Researcher: The target is the E subunit of a bacterial NADH-quinone oxidoreductase: MNSFKYTSENEIKFQEYVSRYPKIDSCMLPALWLVQEQEGWVSPEAMVYVADRLGKTPIQVYEVATFYTMFNLKPIGKYHIELCKTVSCMVCGAKELKQYIKDVLGLESGQTSADGLFTFTEVECQGACGDAPMIALNNVYHGKLTKEKLEKIIWECKNAN

The starting design is a 93-residue minibinder: GNGGEDSHMSKEESREELFKVLKMLLKRTEDKEIRRLIREMMRALRKGEKVSPKVMEKALRLLEKAAKSSKDPRFKYLTVLFKYAIKRVKAQQ

Predicted structure:
Amino acid sequence: MNSFKYTSENEIKFQEYVSRYPKIDSCMLPALWLVQEQEGWVSPEAMVYVADRLGKTPIQVYEVATFYTMFNLKPIGKYHIELCKTVSCMVCGAKELKQYIKDVLGLESGQTSADGLFTFTEVECQGACGDAPMIALNNVYHGKLTKEKLEKIIWECKNAN
Amino acid sequence: GNGGEDSHMSKEESREELFKVLKMLLKRTEDKEIRRLIREMMRALRKGEKVSPKVMEKALRLLEKAAKSSKDPRFKYLTVLFKYAIKRVKAQQ
């Protein structure tokens, strides 16, 4: 029994990929990416589902999903906060933002809050010094952050019910 | 319902899949009883013999218990893949 299924929208995208590529093997990465876009991570159940859909074995899908670092292999929170840890960002206030996240959310880097709402990760920043300190929140950048701006962002996430 | 429609794998492919999963699990556990059960199943698979359902079920129970406390996400994944693999092998033998 497998609880994962593509949404109707993702089923359409999946069928387009299958019809477009001459070999089913070429659909492996797009199929796994659709899982991640839909669920935020690639669960073992989703791997079995993708294997069935592509006529592959689960271990073949597992090998691909674990080889590429872009796939999340554990659940992440509804809000993924990625904070730049590059030295220039830390001297511009990222260290204070990191401490604030620990104080308010109880999170060290790599952790997800107990309610499943937030995941916090420290990442290397590539060439964005003018907007430091910055985070990505679900891949949307928020630059020139202050503690007050971050507090507002977190408050809004907690109250978006 | 549609048990046959849930598997596109032949009997030989299912046995090969189980063997590969077992080989990967053997690399990721130090538990002596789990390793013994894994090696027993691998021997039966290599010889073309029926894999004992009792051994498969005991191994699943021990692997699931170990997976709950494991920090290794790959061990957790392989345990689920083992569950599906033994379901297929049991149905086909």
């Amino acid at each position: 029994m497998n609880s994962f299924k593509y949404t109707s929208e993702n089923e359409i995208k999946f069928q387009e990929y299958v019809s477009r590529y001459p070999k089913i093997d070429s659909c492996m990465l797009p199929a796994l990416w659709l899982v991640q876009e839909q669920e935020g991570w690639v669960s073992p159940e989703a791997m079995v589902y993708v294997a069935d859909r592509l006529g592959k074995t689960p271990i073949q899908v597992y090998e691909v999903a674990t080889f590429y670092t872009m796939f999340n292999l554990k659940p992440i929170g509804k809000y993924h906060i990625e904070l730049c840890k590059t030295v220039s960002c830390m001297v511009c206030g990222a260290k204070e933002l990191k401490q604030y996240i620990k104080d308010v959310l109880g999170l060290e880097s790599g952790q997800t809050s107990a309610d499943g709402l937030f995941t916090f990760t420290e990442v290397e920043c590539q060439g964005a010094c003018g907007d430091a300190p910055m985070i990505a929140l679900n891949n949307v950048y928020h630059g020139k952050l202050t503690k007050e701006k971050l507090e507002k962002i977190i408050w809004e996430c907690k109250n978006a019910n | 319902g549609n048990g046959g429609e849930d598997s596109h794998m032949s009997k030989e492919e299912s046995r090969e899949e189980l063997f590969k999963v077992l080989k990967m699990l053997l690399k990721r556990t130090e538990d002596k009883e789990i390793r013994r059960l894994i090696r027993e199943m691998m021997r039966a698979l290599r010889k073309g013999e029926k894999v004992s359902p009792k051994v498969m079920e005991k191994a699943l129970r021990l692997l699931e218990k170990a997976a709950k406390s494991s920090k290794d996400p790959r061990f957790k994944y392989l345990t689920v893949l083992f569950k599906y693999a033994i379901k297929r092998v049991k149905a086909q033998q």

Where do they meet?

Modeller: Binder helix 4 covers a largely nonpolar target patch around Pro44, Met47 and Tyr62, while helix 1 lies against target Thr57, Pro58, Ile59 and Glu63. All structures and effects here are computed predictions, unverified by measurement.

Researcher: Binder Glu17, in helix 1, touches target Thr57, Pro58 and Ile59, hydrogen-bonding to Thr57 and the Ile59 backbone. What is the impact of E17N?

Modeller: Predicted binding strength increases. Asn17 keeps the backbone bond and still touches Thr57 and Ile59, while binder Lys20 also meets Ile59. A short, neutral amide may suit this backbone site better. This variant becomes the parent sequence, the basis for further edits and comparisons.

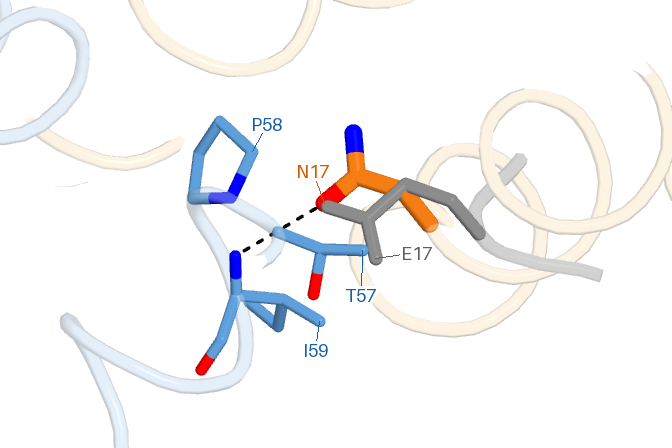
E17N beside target Thr57, Pro58 and Ile59, with the old side chain gray, the new one orange and target residues blue. In every panel, a dashed line is a polar contact in that particular model; the text follows the consensus of the predictions, so the two can differ.

Researcher: Binder Arg88, in helix 4, forms a salt bridge with target Asp52. Is R88K good or bad news?

Modeller: Neutral news, as predicted binding hardly changes. Lys88 finds no lasting contact, and binder His8 leaves target Gly55, suggesting that the bridge contributes little. The edit is not kept.

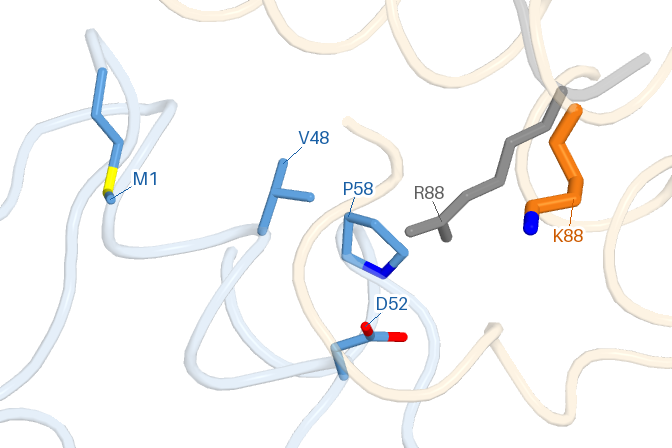
R88K with target Met1, Val48, Asp52 and Pro58.

Researcher: Binder Met24, in helix 1, rests against target Ile59, Tyr62 and Glu63. Does M24Y strengthen, weaken or preserve binding?

Modeller: Strengthens it, by this prediction. Tyr24 touches Ile59 and Glu63 and adds a hydrogen bond to Glu63, though its Tyr62 contact goes. A ring tipped with a hydroxyl probably suits this border between nonpolar and charged surface. M24Y joins the parent sequence.

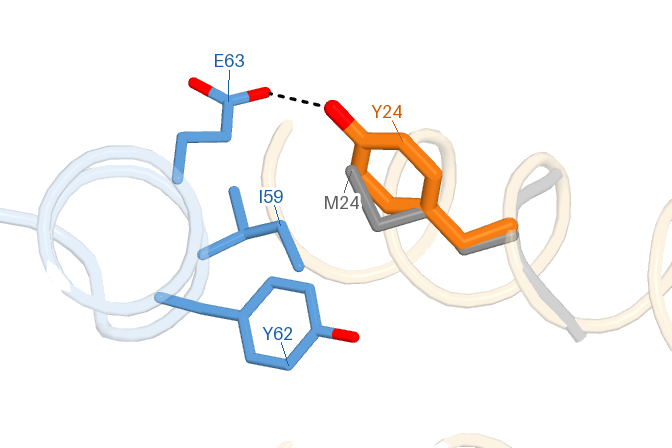
M24Y with target Ile59, Tyr62 and Glu63.

Researcher: Binder Leu81, in helix 4, nestles among target Pro44, Met47 and Tyr62. Your verdict on L81Y: tighter, looser or the same?

Modeller: Much looser, in the prediction. The binder has no reliable placement, so its new contacts are unknown. Tyrosine may be too bulky for the space, and leucine stays.

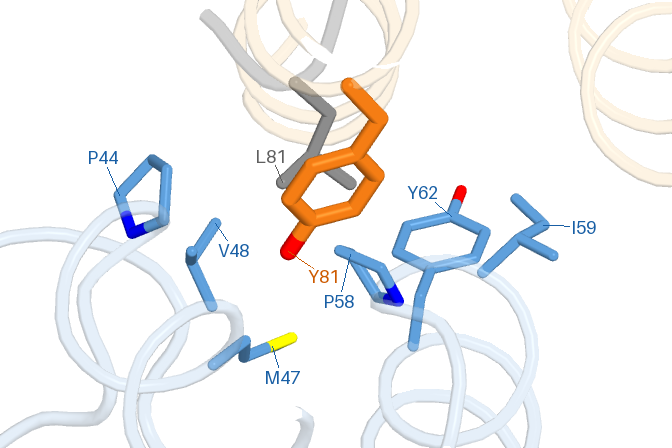
L81Y amid target residues including Pro44, Met47 and Tyr62.

Researcher: With Tyr24 in the binder, its Arg88 still pairs with target Asp52. Any penalty or bonus from R88K now?

Modeller: Neither is predicted. Lys88 again lacks a stable partner, while the backbone of binder Ser7 hydrogen-bonds to Asp52. The bridge again looks dispensable, and the parent sequence is unchanged.

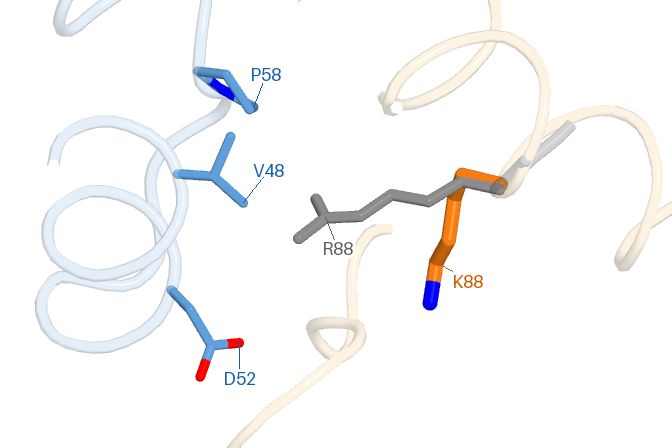
R88K with target Val48, Asp52 and Pro58.

Researcher: Binder Leu78, in helix 4, leans on target Tyr62. How does L78Q affect binding?

Modeller: Predicted binding strength decreases sharply. Gln78 hydrogen-bonds to Tyr62, and binder Tyr24 gains contact with that residue, but these apparently cannot replace leucine's nonpolar packing on the ring. Leu78 stays.

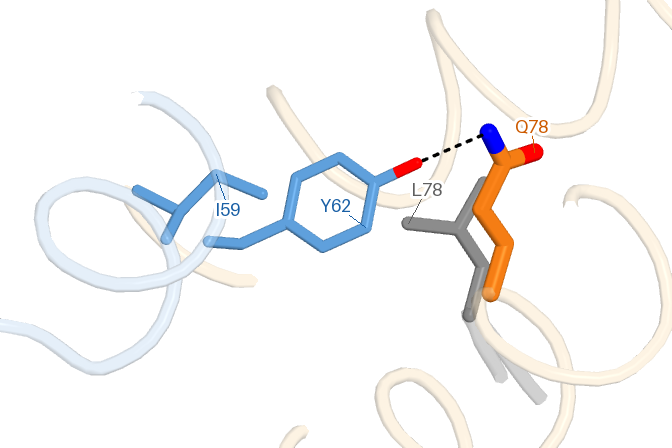
L78Q with target Ile59 and Tyr62.

Researcher: Back to binder Leu81, against target Pro44, Met47 and Tyr62. Is L81K good or bad news?

Modeller: Bad news: predicted binding suffers greatly, and no trustworthy pose emerges. Burying a charge in this nonpolar patch would probably be costly, so the edit is dropped.

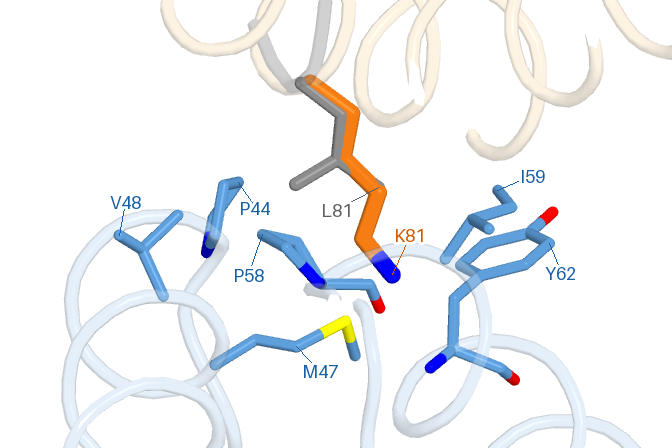
The L81K variant laid onto the parent sequence's pose, near target Pro44, Met47 and Tyr62.

Researcher: For that same leucine and its contacts, what is your estimate for L81N?

Modeller: It weakens binding, by this prediction. The binder shifts, with Asn81 touching target Met47, Pro58 and Ile59 and bonding to the Ile59 backbone. Binder Asn17 loses its own hold on Ile59. A small polar residue seems unable to anchor the helix as leucine does, and Leu81 remains.

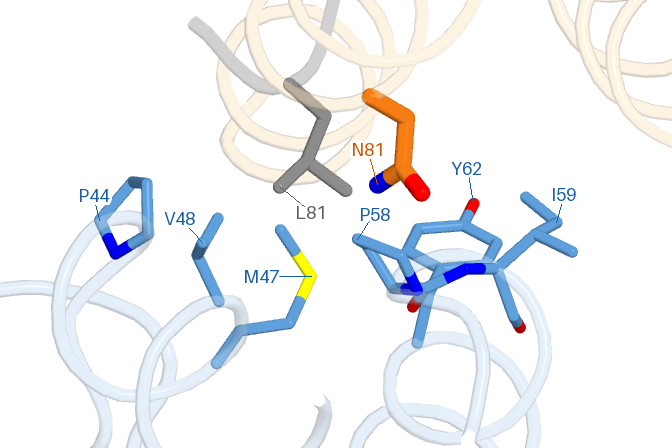
L81N amid target residues including Met47, Pro58 and Ile59.

Researcher: Binder Val80, in helix 4, touches target Pro44. Is V80D tighter, looser or the same?

Modeller: Far looser, as modelled. Asp80 still touches Pro44, but a carboxylate there probably sheds water without gaining a polar partner. Valine is retained.

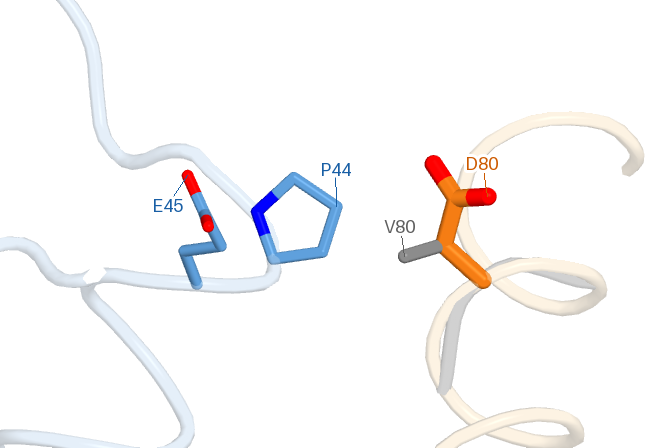
V80D with target Pro44 and Glu45.

Researcher: Binder Asn2 sits in a loop with no persistent target contact. Any penalty or bonus from N2T?

Modeller: No predicted penalty, and no bonus either. Thr2 is equally unengaged, presumably because it lies away from the interface. The edit is not carried forward.

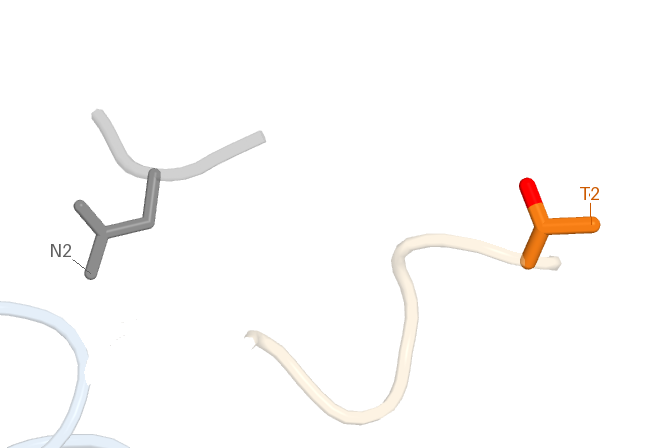
N2T with the old binder laid onto the new pose and no target residue near enough to draw.

Researcher: Binder Asn17 touches target Thr57 and Ile59 and bonds to the Ile59 backbone. What is the impact of N17V?

Modeller: Computed binding strength falls steeply, and the pose becomes uncertain. Valine's side chain cannot make that hydrogen bond, which may explain the loss. Asn17 stays.

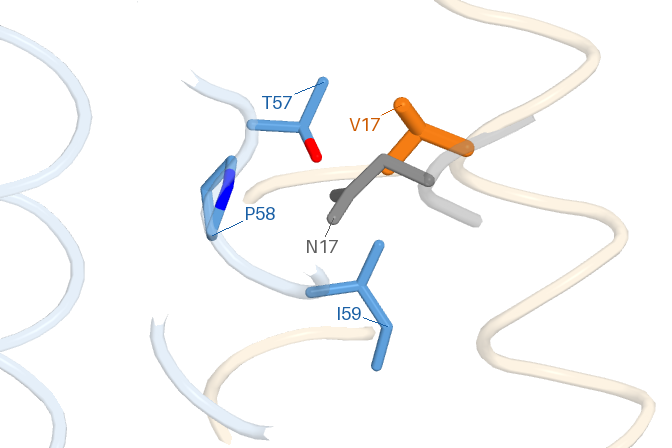
N17V with target Thr57, Pro58 and Ile59.

Researcher: Returning to binder Val80 on target Pro44, is V80L good or bad news?

Modeller: Bad news, since predicted binding suffers. Leu80 still meets Pro44, but binder Tyr84 loses contact with target Glu45. Taken with the aspartate variant, this suggests that size matters as well as nonpolar character. Val80 remains.

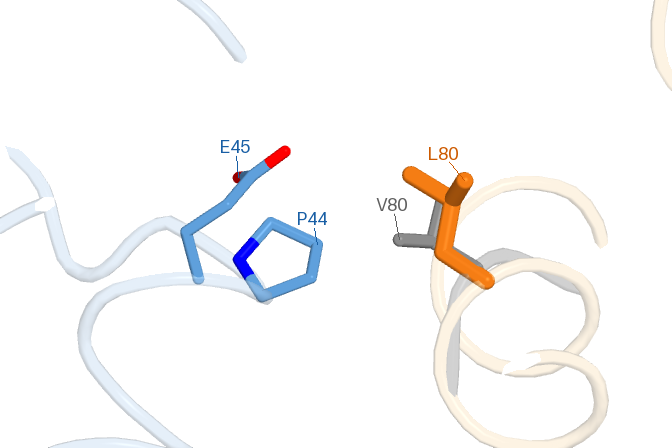
V80L with target Pro44 and Glu45.

Researcher: Binder Arg74, in helix 4, lies against target Thr66. Does R74Q strengthen, weaken or preserve binding?

Modeller: Roughly preserves it, by this prediction. Gln74 trades the Thr66 contact for a hydrogen bond to target Tyr62, perhaps an even exchange. The parent sequence keeps arginine.

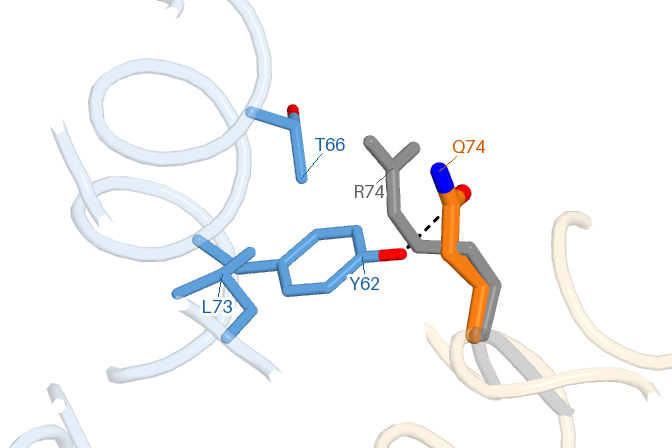
R74Q with target Tyr62, Thr66 and Leu73.

Researcher: Binder Tyr77, in helix 4, bonds to the backbones of target Val42 and Ser43 and touches target Ser43, Pro44, Met47, Tyr62 and Leu73. Your verdict on Y77T?

Modeller: Tighter, as predicted. Thr77 gives up those bonds but still touches Pro44, Met47 and Tyr62. Meanwhile binder Tyr24 reaches target Tyr62, binder Pro73 meets target Leu73, and binder Arg74 bonds to the target Thr66 backbone. The smaller side chain may let its neighbours settle closer. Y77T enters the parent sequence.

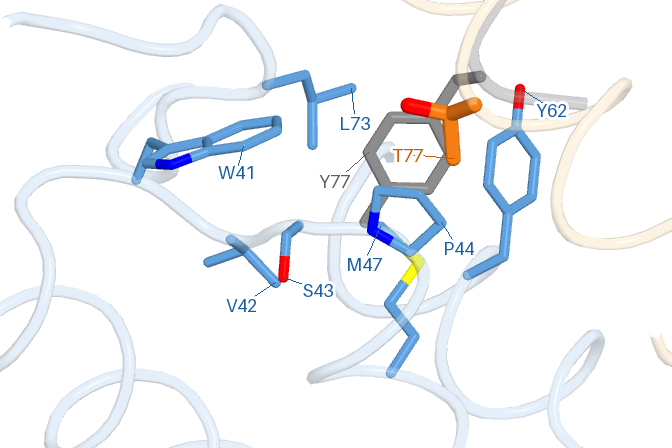
Y77T amid target residues including Val42, Ser43, Pro44, Met47, Tyr62 and Leu73.

Researcher: Binder Asn17 still touches target Thr57 and Ile59, with its backbone bond intact. Any penalty or bonus from N17F?

Modeller: A predicted penalty. Phe17 lies against target Pro58 and Ile59 without the hydrogen bond. As with valine, nonpolar surface seems a poor substitute, and the edit is dropped.

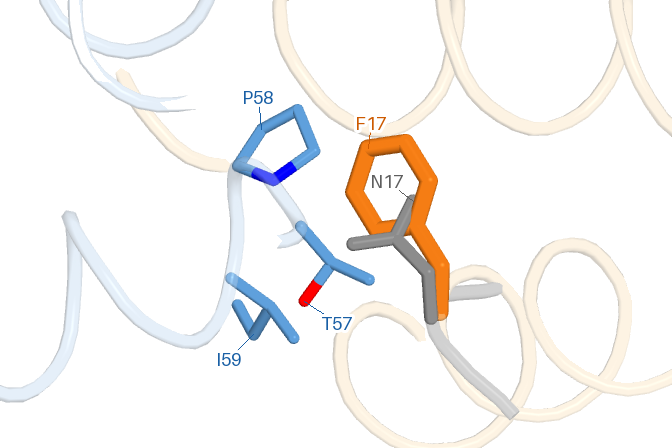
N17F with target Thr57, Pro58 and Ile59.

Researcher: Binder Leu78 still rests on target Tyr62. What does L78H do?

Modeller: Predicted binding strength decreases. His78 touches and hydrogen-bonds to Tyr62, but binder Lys20 loses its salt bridge with target Glu63, and the interactions that binder Pro73 and Arg74 gained with Y77T disappear. As with glutamine, a polar group seems to fit poorly here. Leucine stays.

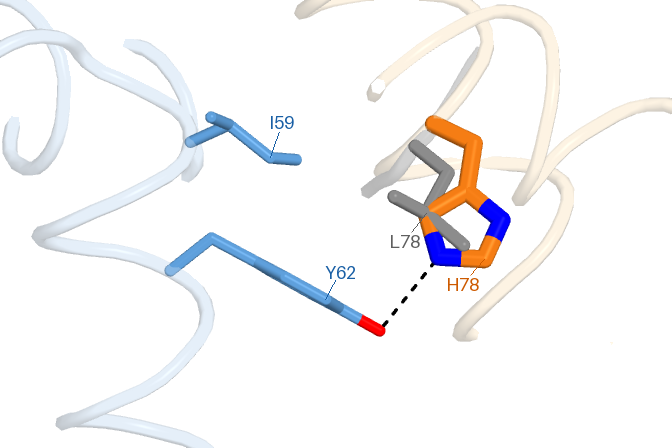
L78H with target Ile59 and Tyr62.

Researcher: Which design is best overall?

Modeller: The one carrying E17N, M24Y and Y77T, which has a confidently modelled interface and is predicted to bind far better than the start: GNGGEDSHMSKEESRENLFKVLKYLLKRTEDKEIRRLIREMMRALRKGEKVSPKVMEKALRLLEKAAKSSKDPRFKTLTVLFKYAIKRVKAQQ

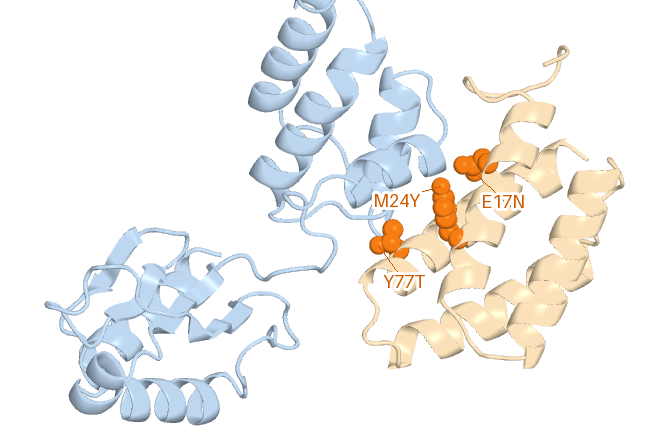
The whole final complex, with the target pale blue, the binder pale orange and side chains that differ from the start as orange spheres.

Researcher: What does this target want from a binder?

Modeller: The predictions favor closely fitted side chains on helix 4: Leu78 and Leu81 against target Tyr62, with Leu81, compact Val80 and small Thr77 against target Pro44. On helix 1 they favor polar partners, with Asn17 bonding to the target Ile59 backbone and Tyr24 to target Glu63. Binder positions 2, 74 and 88 tolerate the edits tried.

They disfavor polar or charged replacements at binder positions 78, 80 and 81, extra bulk at 77, 80 and 81, and nonpolar residues at 17. On the nonpolar patch, good fit appears to matter more than an added hydrogen bond.